# A nanobody against a bacterial tRNA-binding domain-containing protein

Target sequence: MTTITYEEFERVNLRSGTIVKVEEFPRAKKPAFKVWADFGPEIGVLQTSAQVTVHYTPQFLIGRQIVGCVNLGEKNIAGFTSQFLLVGFADESGAICLITVDPKVPNGQKMH

Starting nanobody, numbered sequentially along the chain: EVQLVESGGGLVQAGGSLRLSCVASGIITDGQVMAWYRQPPGNERDWVATIYNGRTYYADSVKGRFTVSRDNAKNTLYLQMNSLEPEDTATYYCWDSERKIWGQGTLVTVSS

Structure prediction before any mutation:
């Protein structure tokens, strides 16, 4: 198993955020939503496309506190710019289950 | 049991304005994510607007025409709708993300 340094871990900028806007993404090759999350006053609101259509509807997503990686750079998916990675785990079927914070924390908190 | 009650819907001509209200029977605070959705006749319920921590977010189709606000002292969420178009015809629902409850809806009909 390859180890990493604590410095390497800290370079991955994982932040708490709250989903504030969700739209359908019919032009995506795989089923996906467009998602906007508020990562607090320093970072602001960022957008992404996310393949979270199996377990979630827009109403279950809006207001959810999530974890996002905000320093992977921008990526264009079917004409939509993704600014963060909405992180989660695959369940037994391969569908994505999102990470949340319990109890809730301020948006923009760095994972450590 | 907390309930949400929408009001203010009606028949309006294109270009007109309406102000919708959503009264909660329980306390609402700025830290709660609340939203407006709408269901056009024969269609799925679509997100319209979100309010959270003094910030507002809008679907592209309504941005610049609709304004969401809330009065926490009155436990009331508002949607000011200006420059209404026939495509805005729908039943409008208030959503409380914390409690996961809908209101009963208020019908808005925009005639050309």
């Amino acid at each position: 198993m390859t180890t990493i340094t604590y410095e390497e871990f800290e370079r991955v900028n994982l932040r708490s955020g709250t989903i504030v806007k969700v739209e359908e993404f019919p032009r995506a090759k795989k089923p996906a939503f467009k998602v906007w999350a508020d990562f607090g006053p320093e970072i602001g609101v960022l957008q992404t496309s996310a393949q979270v259509t199996v377990h979630y509807t827009p109403q279950f997503l809006i207001g959810r506190q999530i974890v996002g990686c905000v320093n992977l750079g921008e990526k264009n998916i079917a004409g939509f710019t993704s600014q963060f990675l909405l992180v989660g785990f695959a369940d037994e079927s391969g569908a994505i289950c999102l990470i949340t914070v319990d109890p809730k924390v301020p948006n923009g908190q760095k994972m450590h | 049991e907390v309930q949400l009650v929408e009001s203010g819907g009606g028949l309006v001509q294109a270009g007109g304005s309406l102000r919708l209200s959503c009264v909660a029977s329980g306390i609402i605070t700025d830290g709660q994510v609340m939203a407006w959705y709408r269901q056009p006749p024969g269609n799925e319920r679509d997100w319209v607007a979100t309010i959270y921590n003094g910030r507002t977010y809008y679907a592209d189709s309504v941005k610049g025409r609709f304004t969401v606000s809330r009065d926490n002292a009155k436990n009331t969420l508002y949607l000011q709708m200006n420059s209404l178009e026939p495509e805005d015809t729908a039943t409008y629902y208030c959503w409380d993300s914390e409690r996961k409850i809908w209101g009963q809806g208020t019908l808005v009909t925009v005639s050309s």

All structures and binding outcomes described here were computed, and none was measured.

## The loops around target Val20, Ile62 and Gly63

The first round swapped the binder's Val33 to Thr and Tyr52 to Phe, and the variant was predicted to bind far worse than the starting design, which served as the baseline. Val33, in CDR1, had rested against the target's Ile62 and Gly63. Tyr52, in CDR2, had packed against target Thr18 and Val20 and hydrogen-bonded to Asn107. The variant had no reliable placement on the target. One swap put a hydroxyl into a greasy contact and the other removed a hydrogen-bonding hydroxyl, so either could have been responsible.

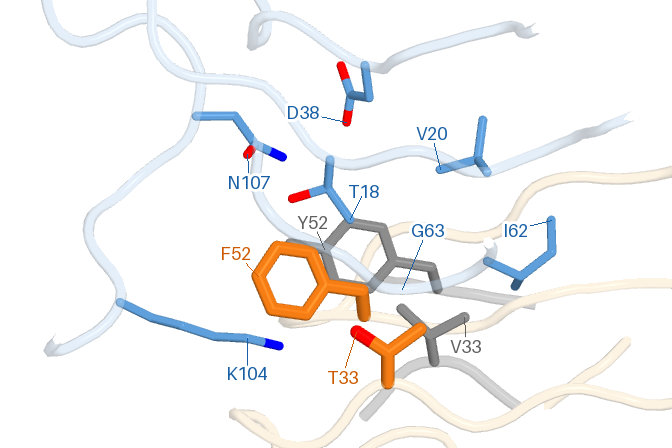
Val33 to Thr and Tyr52 to Phe near target Thr18, Val20, Ile62, Gly63 and Asn107, with old side chains gray, new ones orange and target residues blue. These views use one predicted model apiece and draw its polar contacts as dashes; the discussion ignores those that don't recur across predictions.

The next round tried Val33 to Glu alone, and the computed verdict was a large loss. Valine's contacts with target Ile62 and Gly63 gave way to an uncertain pose. A carboxylate is costly to pull out of water, and those two residues probably offered it little in return.

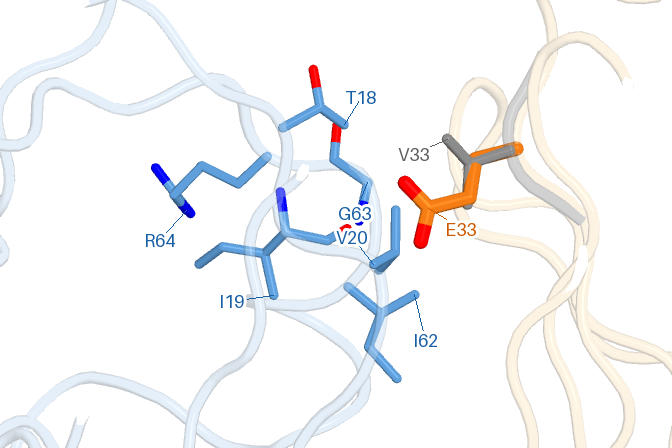
Val33 to Glu, laid onto the earlier design's pose, near target Val20, Ile62 and Gly63.

In CDR3, the predicted consequence of swapping Ser97 to Arg was greatly weakened binding. The small serine had only grazed target Ile62 and Gly63, and with arginine the complex could not be modelled with confidence. A long, charged side chain may have been hard to accommodate beside that nonpolar patch.

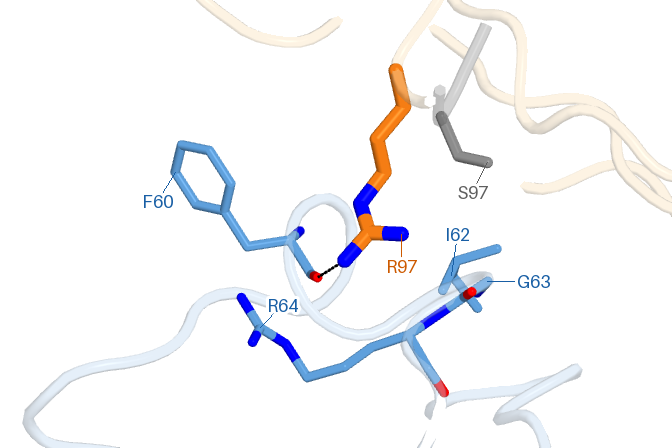
Ser97 to Arg near target Phe60, Ile62, Gly63 and Arg64.

As a result of swapping Val33 to Ile and Ala59 to Thr, predicted affinity decreased. Val33 had lain against target Ile62 and Gly63, while Ala59, in CDR2, had just brushed target Glu23. No dependable pose emerged for the variant. Isoleucine kept position 33 hydrophobic, so polarity was no explanation there. Its shape or the new threonine might have interfered, but the round could not separate them.

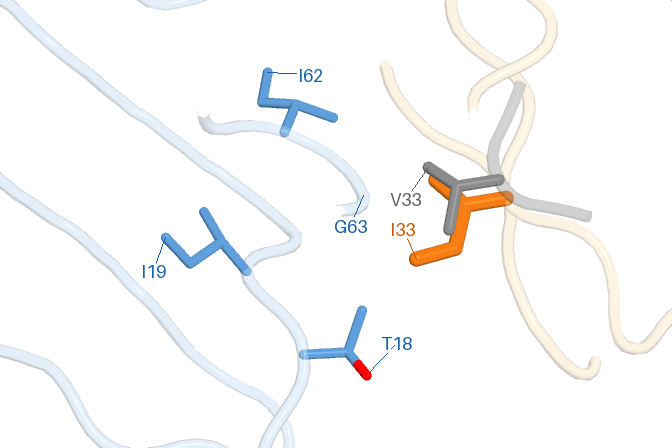
Val33 to Ile near target Thr18, Ile19, Ile62 and Gly63.

Given Thr50 to Phe, the binder was expected to bind far worse. This CDR2 threonine had both packed against the target's Val20 and hydrogen-bonded to its backbone. Phenylalanine has no hydroxyl and needs much more room, and the variant found no convincing position. A backbone polar group covered by an interface generally needs a partner, which the threonine had supplied.

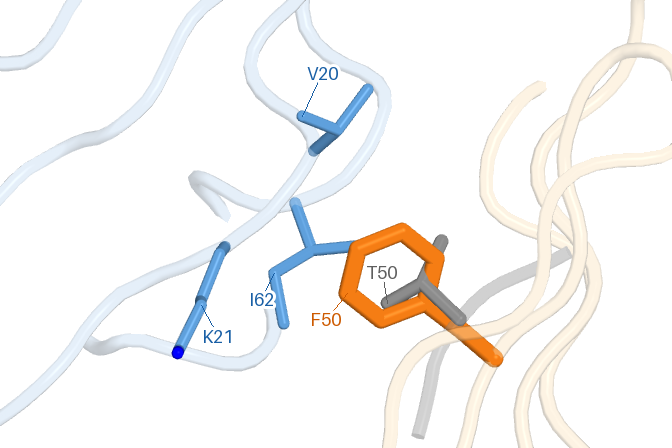
Thr50 to Phe near target Val20, Lys21 and Ile62.

The Val33 to Leu variant was predicted to bind far better and became the baseline. Leucine kept valine's contacts with target Ile62 and Gly63 and also reached Val20. Elsewhere, the binder's Asp60 gained packing and a backbone hydrogen bond with target Glu23, suggesting that the whole nanobody had settled a little differently.

Valine, threonine and isoleucine all branch at the first side-chain carbon, whereas leucine branches one carbon farther out. That geometry plausibly let it bridge the hydrophobic surface between target Val20 and Ile62.

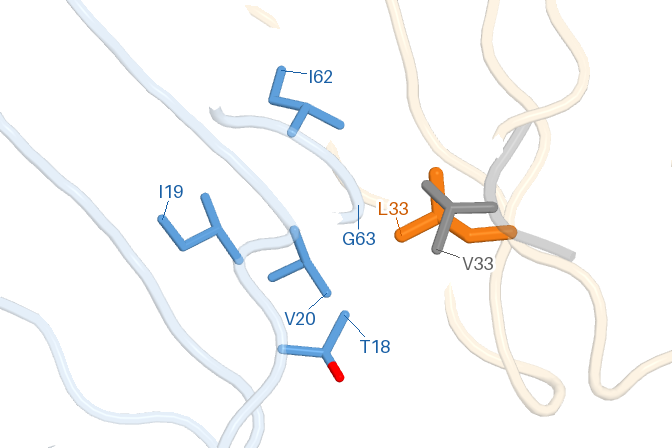
Val33 to Leu near target Val20, Ile62 and Gly63.

## CDR2 and CDR1 on either side of target Val20

With Leu33 in place, the next swap was Tyr57 to Arg, and the predicted verdict was a large loss. The CDR2 tyrosine had packed against target Val20 and Val45, but the arginine variant could not be placed with any certainty. A broad ring can cover two valines well, while a flexible chain with a charged tip was probably a poor substitute.

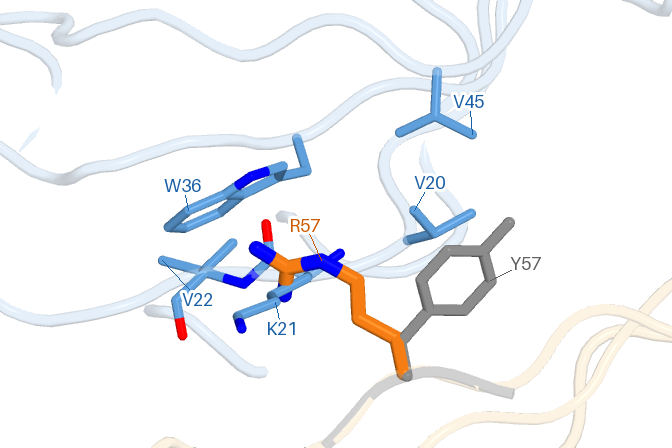
Tyr57 to Arg, laid onto the earlier design's pose, near target Val20, Trp36 and Val45.

Swapping Leu33 to Lys greatly weakened modelled binding. Leucine had touched target Val20, Ile62 and Gly63, and lysine left the pose unresolved. Since glutamate had also fared badly here, the likely difficulty was burying a charge of either sign.

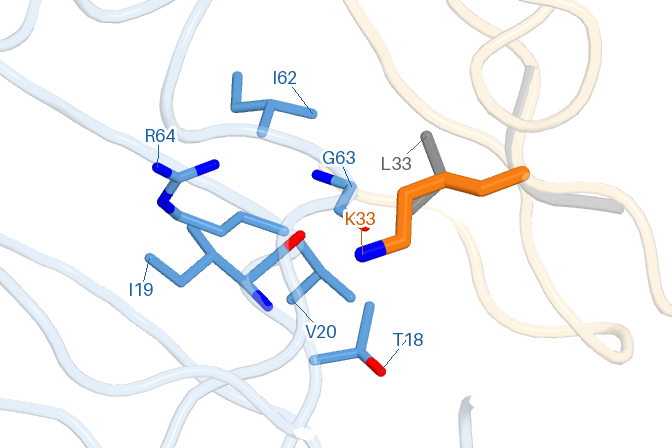
Leu33 to Lys, laid onto the earlier design's pose, near target Val20, Ile62 and Gly63.

As a result of Leu33 to Gln, computed affinity fell sharply. Once again, no trustworthy arrangement replaced leucine's packing on target Val20, Ile62 and Gly63. Glutamine is uncharged and close to leucine in size, but its amide needs hydrogen-bond partners. The result suggested that this site needed a nonpolar side chain as well as a suitable length.

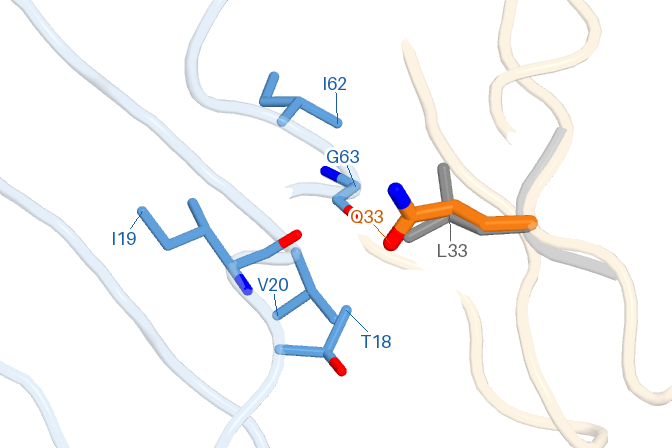
Leu33 to Gln, laid onto the earlier design's pose, near target Val20, Ile62 and Gly63.

## The edge of the interface near target Lys21 and Ile62

Given Tyr58 to His together with Trp95 to Asn, the binder was expected to bind better, and both swaps joined Leu33 in the baseline. In CDR2, His58 kept the backbone hydrogen bond that Tyr58 had made with target Lys21, as backbone contacts often survive a change of side chain. In CDR3, Trp95 had packed against target Gln59 in the starting design but by now only skimmed Ile62, and Asn95 made no lasting contact.

Neither residue gained a contact, so the interface did not explain the improvement, and neither swap could take the credit alone. The round did show that the model required neither of the original large rings.

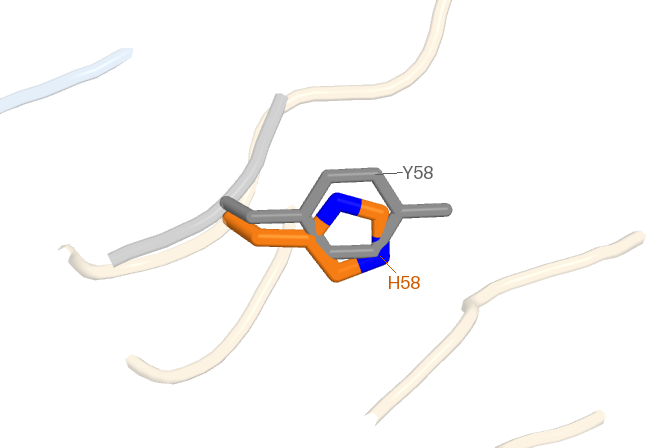
Tyr58 to His, with no target residue close enough to be drawn.

## The target's Val20 strand and the Ile62–Gly63 patch

The Thr50 to Ile variant was predicted to bind far worse than the new baseline. Threonine's packing and hydrogen bond at target Val20 gave way to a poorly defined complex. Isoleucine shares threonine's branching and is much smaller than the phenylalanine tried earlier, yet it too lacks a hydroxyl. The lost hydrogen bond was a likely common cause, although both replacements also added bulk.

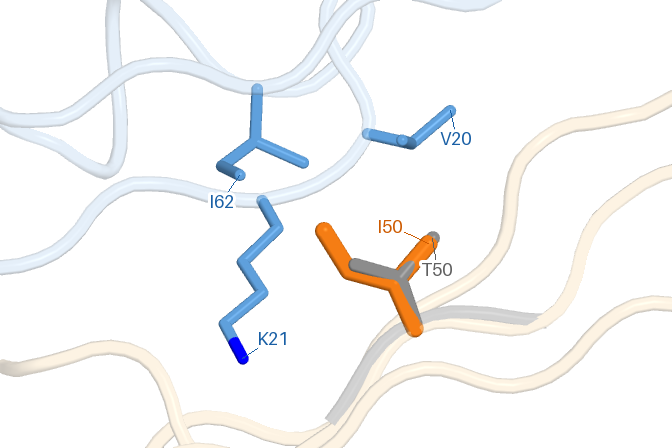
Thr50 to Ile, laid onto the earlier design's pose, near target Val20, Lys21 and Ile62.

For Leu33 to Pro combined with Tyr57 to Phe, the computed verdict was a large loss. Leu33 had covered target Val20, Ile62 and Gly63, and Tyr57 had covered Val20 and Val45, but the variant had no credible pose. Proline is short and constrains the backbone, making it a plausible culprit. Phenylalanine kept the ring at position 57, though its effect could not be read from this pair.

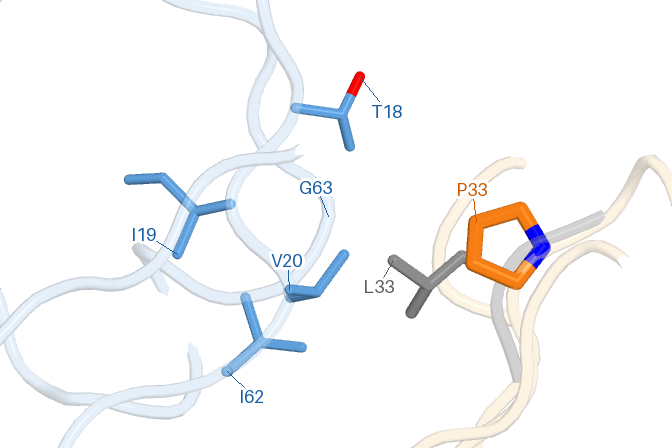
Leu33 to Pro, laid onto the earlier design's pose, near target Val20, Ile62 and Gly63.

The predicted consequence of Ser97 to Glu was weakened binding. Where serine had made only glancing contact with target Ile62 and Gly63, glutamate packed against Gly63. Meanwhile, the binder's Leu33 lost its contact with target Val20. The longer side chain may have nudged the binder out of its fit, trading a valuable hydrophobic contact for a poorer one. Together with the arginine result, this argued against long, charged residues at position 97.

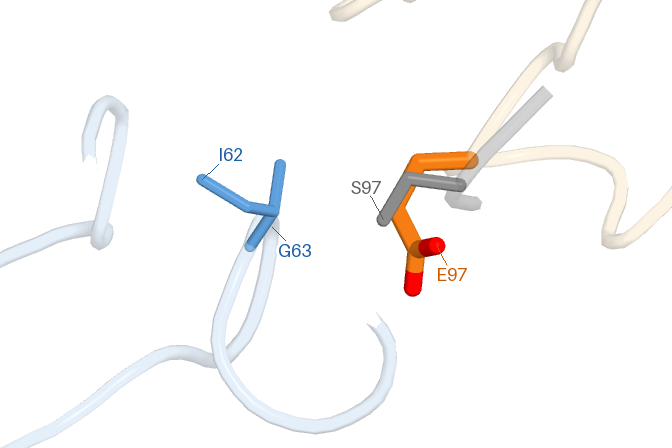
Ser97 to Glu near target Ile62 and Gly63.

As a result of Leu33 to Val and Tyr52 to Phe, predicted affinity dropped steeply. Leu33 had spanned target Val20, Ile62 and Gly63. Tyr52 had packed against target Thr18, Val20 and, by this stage, Asp38, while hydrogen-bonding to Asn107. The variant's placement was unreliable. Valine had already ranked far below leucine, so the reversion alone might have accounted for the loss, leaving the value of the tyrosine hydroxyl unsettled.

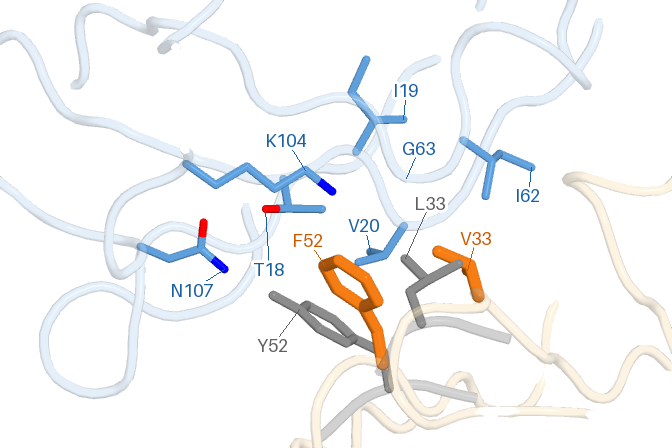
Leu33 to Val and Tyr52 to Phe near target Thr18, Val20, Ile62, Gly63 and Asn107.

## Beside target Glu23 and Glu24

Given Ala59 to His, the binder was expected to bind about as well as before, and the swap was not carried forward. Alanine had scarcely reached target Glu23, whereas histidine packed against it and hydrogen-bonded to both Glu23 and Glu24. The binder's Trp47 also picked up a contact with target Val22. These additions brought no clear benefit, perhaps because hydrogen bonds to surface glutamates largely replace bonds already made with water.

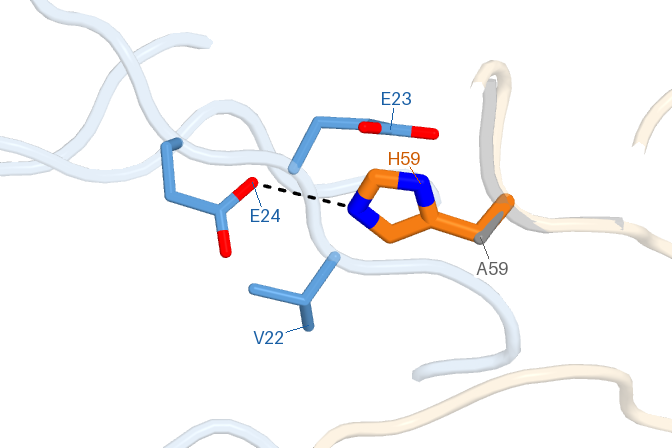
Ala59 to His near target Val22, Glu23 and Glu24.

## CDR1 and CDR3 at target Ile62 and Gly63

The variant combining Leu33 to Phe and Ser97 to Asp was predicted to bind far worse. Leucine had packed against target Val20, Ile62 and Gly63, with serine lightly touching the last two, and the new pair yielded no well-defined pose. The rigid ring may have been too large, or the aspartate's charge unwelcome beside the patch. Neither swap was tried alone.

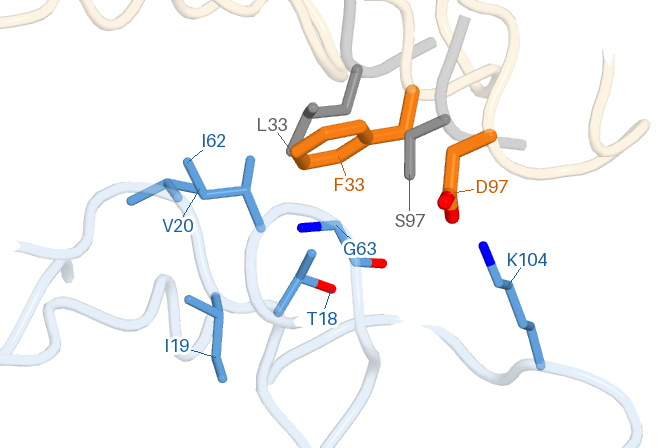
Leu33 to Phe and Ser97 to Asp near target Val20, Ile62, Gly63 and Lys104.

For Leu33 to Gln paired with Ser97 to Arg, the modelled verdict was a large loss. Leucine's packing on target Val20, Ile62 and Gly63 and serine's faint contact nearby were replaced by another doubtful complex. Each swap had been strongly unfavorable alone, and bringing both polar side chains to the same patch showed no sign of compensation.

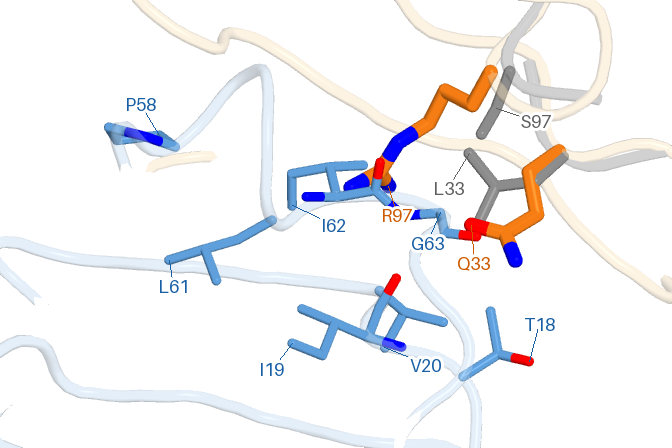
Leu33 to Gln and Ser97 to Arg, laid onto the earlier design's pose, near target Val20, Ile62 and Gly63.

## The whole interface

The best design carried Val33 to Leu, Tyr58 to His and Trp95 to Asn. It was predicted to bind far better than the starting nanobody, and its interface was modelled with confidence.

Final sequence: EVQLVESGGGLVQAGGSLRLSCVASGIITDGQLMAWYRQPPGNERDWVATIYNGRTYHADSVKGRFTVSRDNAKNTLYLQMNSLEPEDTATYYCNDSERKIWGQGTLVTVSS

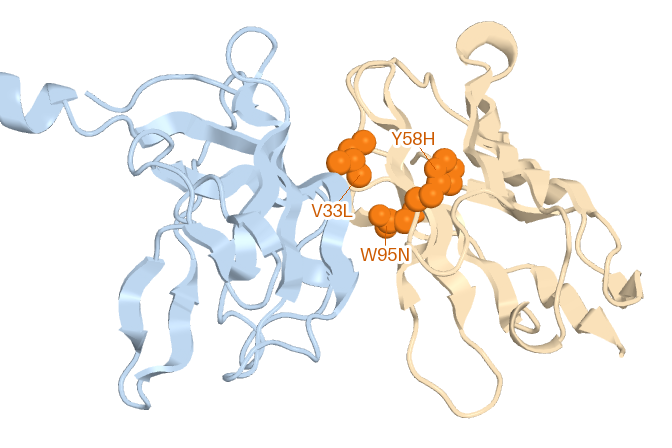
The final complex, with the target pale blue, the binder pale orange and side chains that differ from the start shown as orange spheres.

The predictions favored a binder that closely covered the target's hydrophobic surface at Val20, Ile62 and Gly63. Leucine at binder position 33 gave the clearest gain, apparently by reaching all three. Around target Val20, the model favored the small, hydrogen-bonding Thr50 and the ring of Tyr57, which extended to Val45. Tyr52 contributed packing and a hydrogen bond to target Asn107, although it was never changed alone.

The binder's framework supplied further contacts that no round tested: Trp47 against target Lys21 and Ile62, Tyr37 and Trp102 against Gln59, and a salt bridge from Asp60 to Lys21. His58 and Asn95 were favored as a pair, while extra hydrogen bonds from binder position 59 brought no clear predicted gain.

The predictions argued against charged or polar residues at binder position 33, larger nonpolar replacements for Thr50, arginine at 57, and long, charged side chains at 97. They favored keeping a small serine at 97, beside a leucine at 33 that fitted the target's nonpolar patch.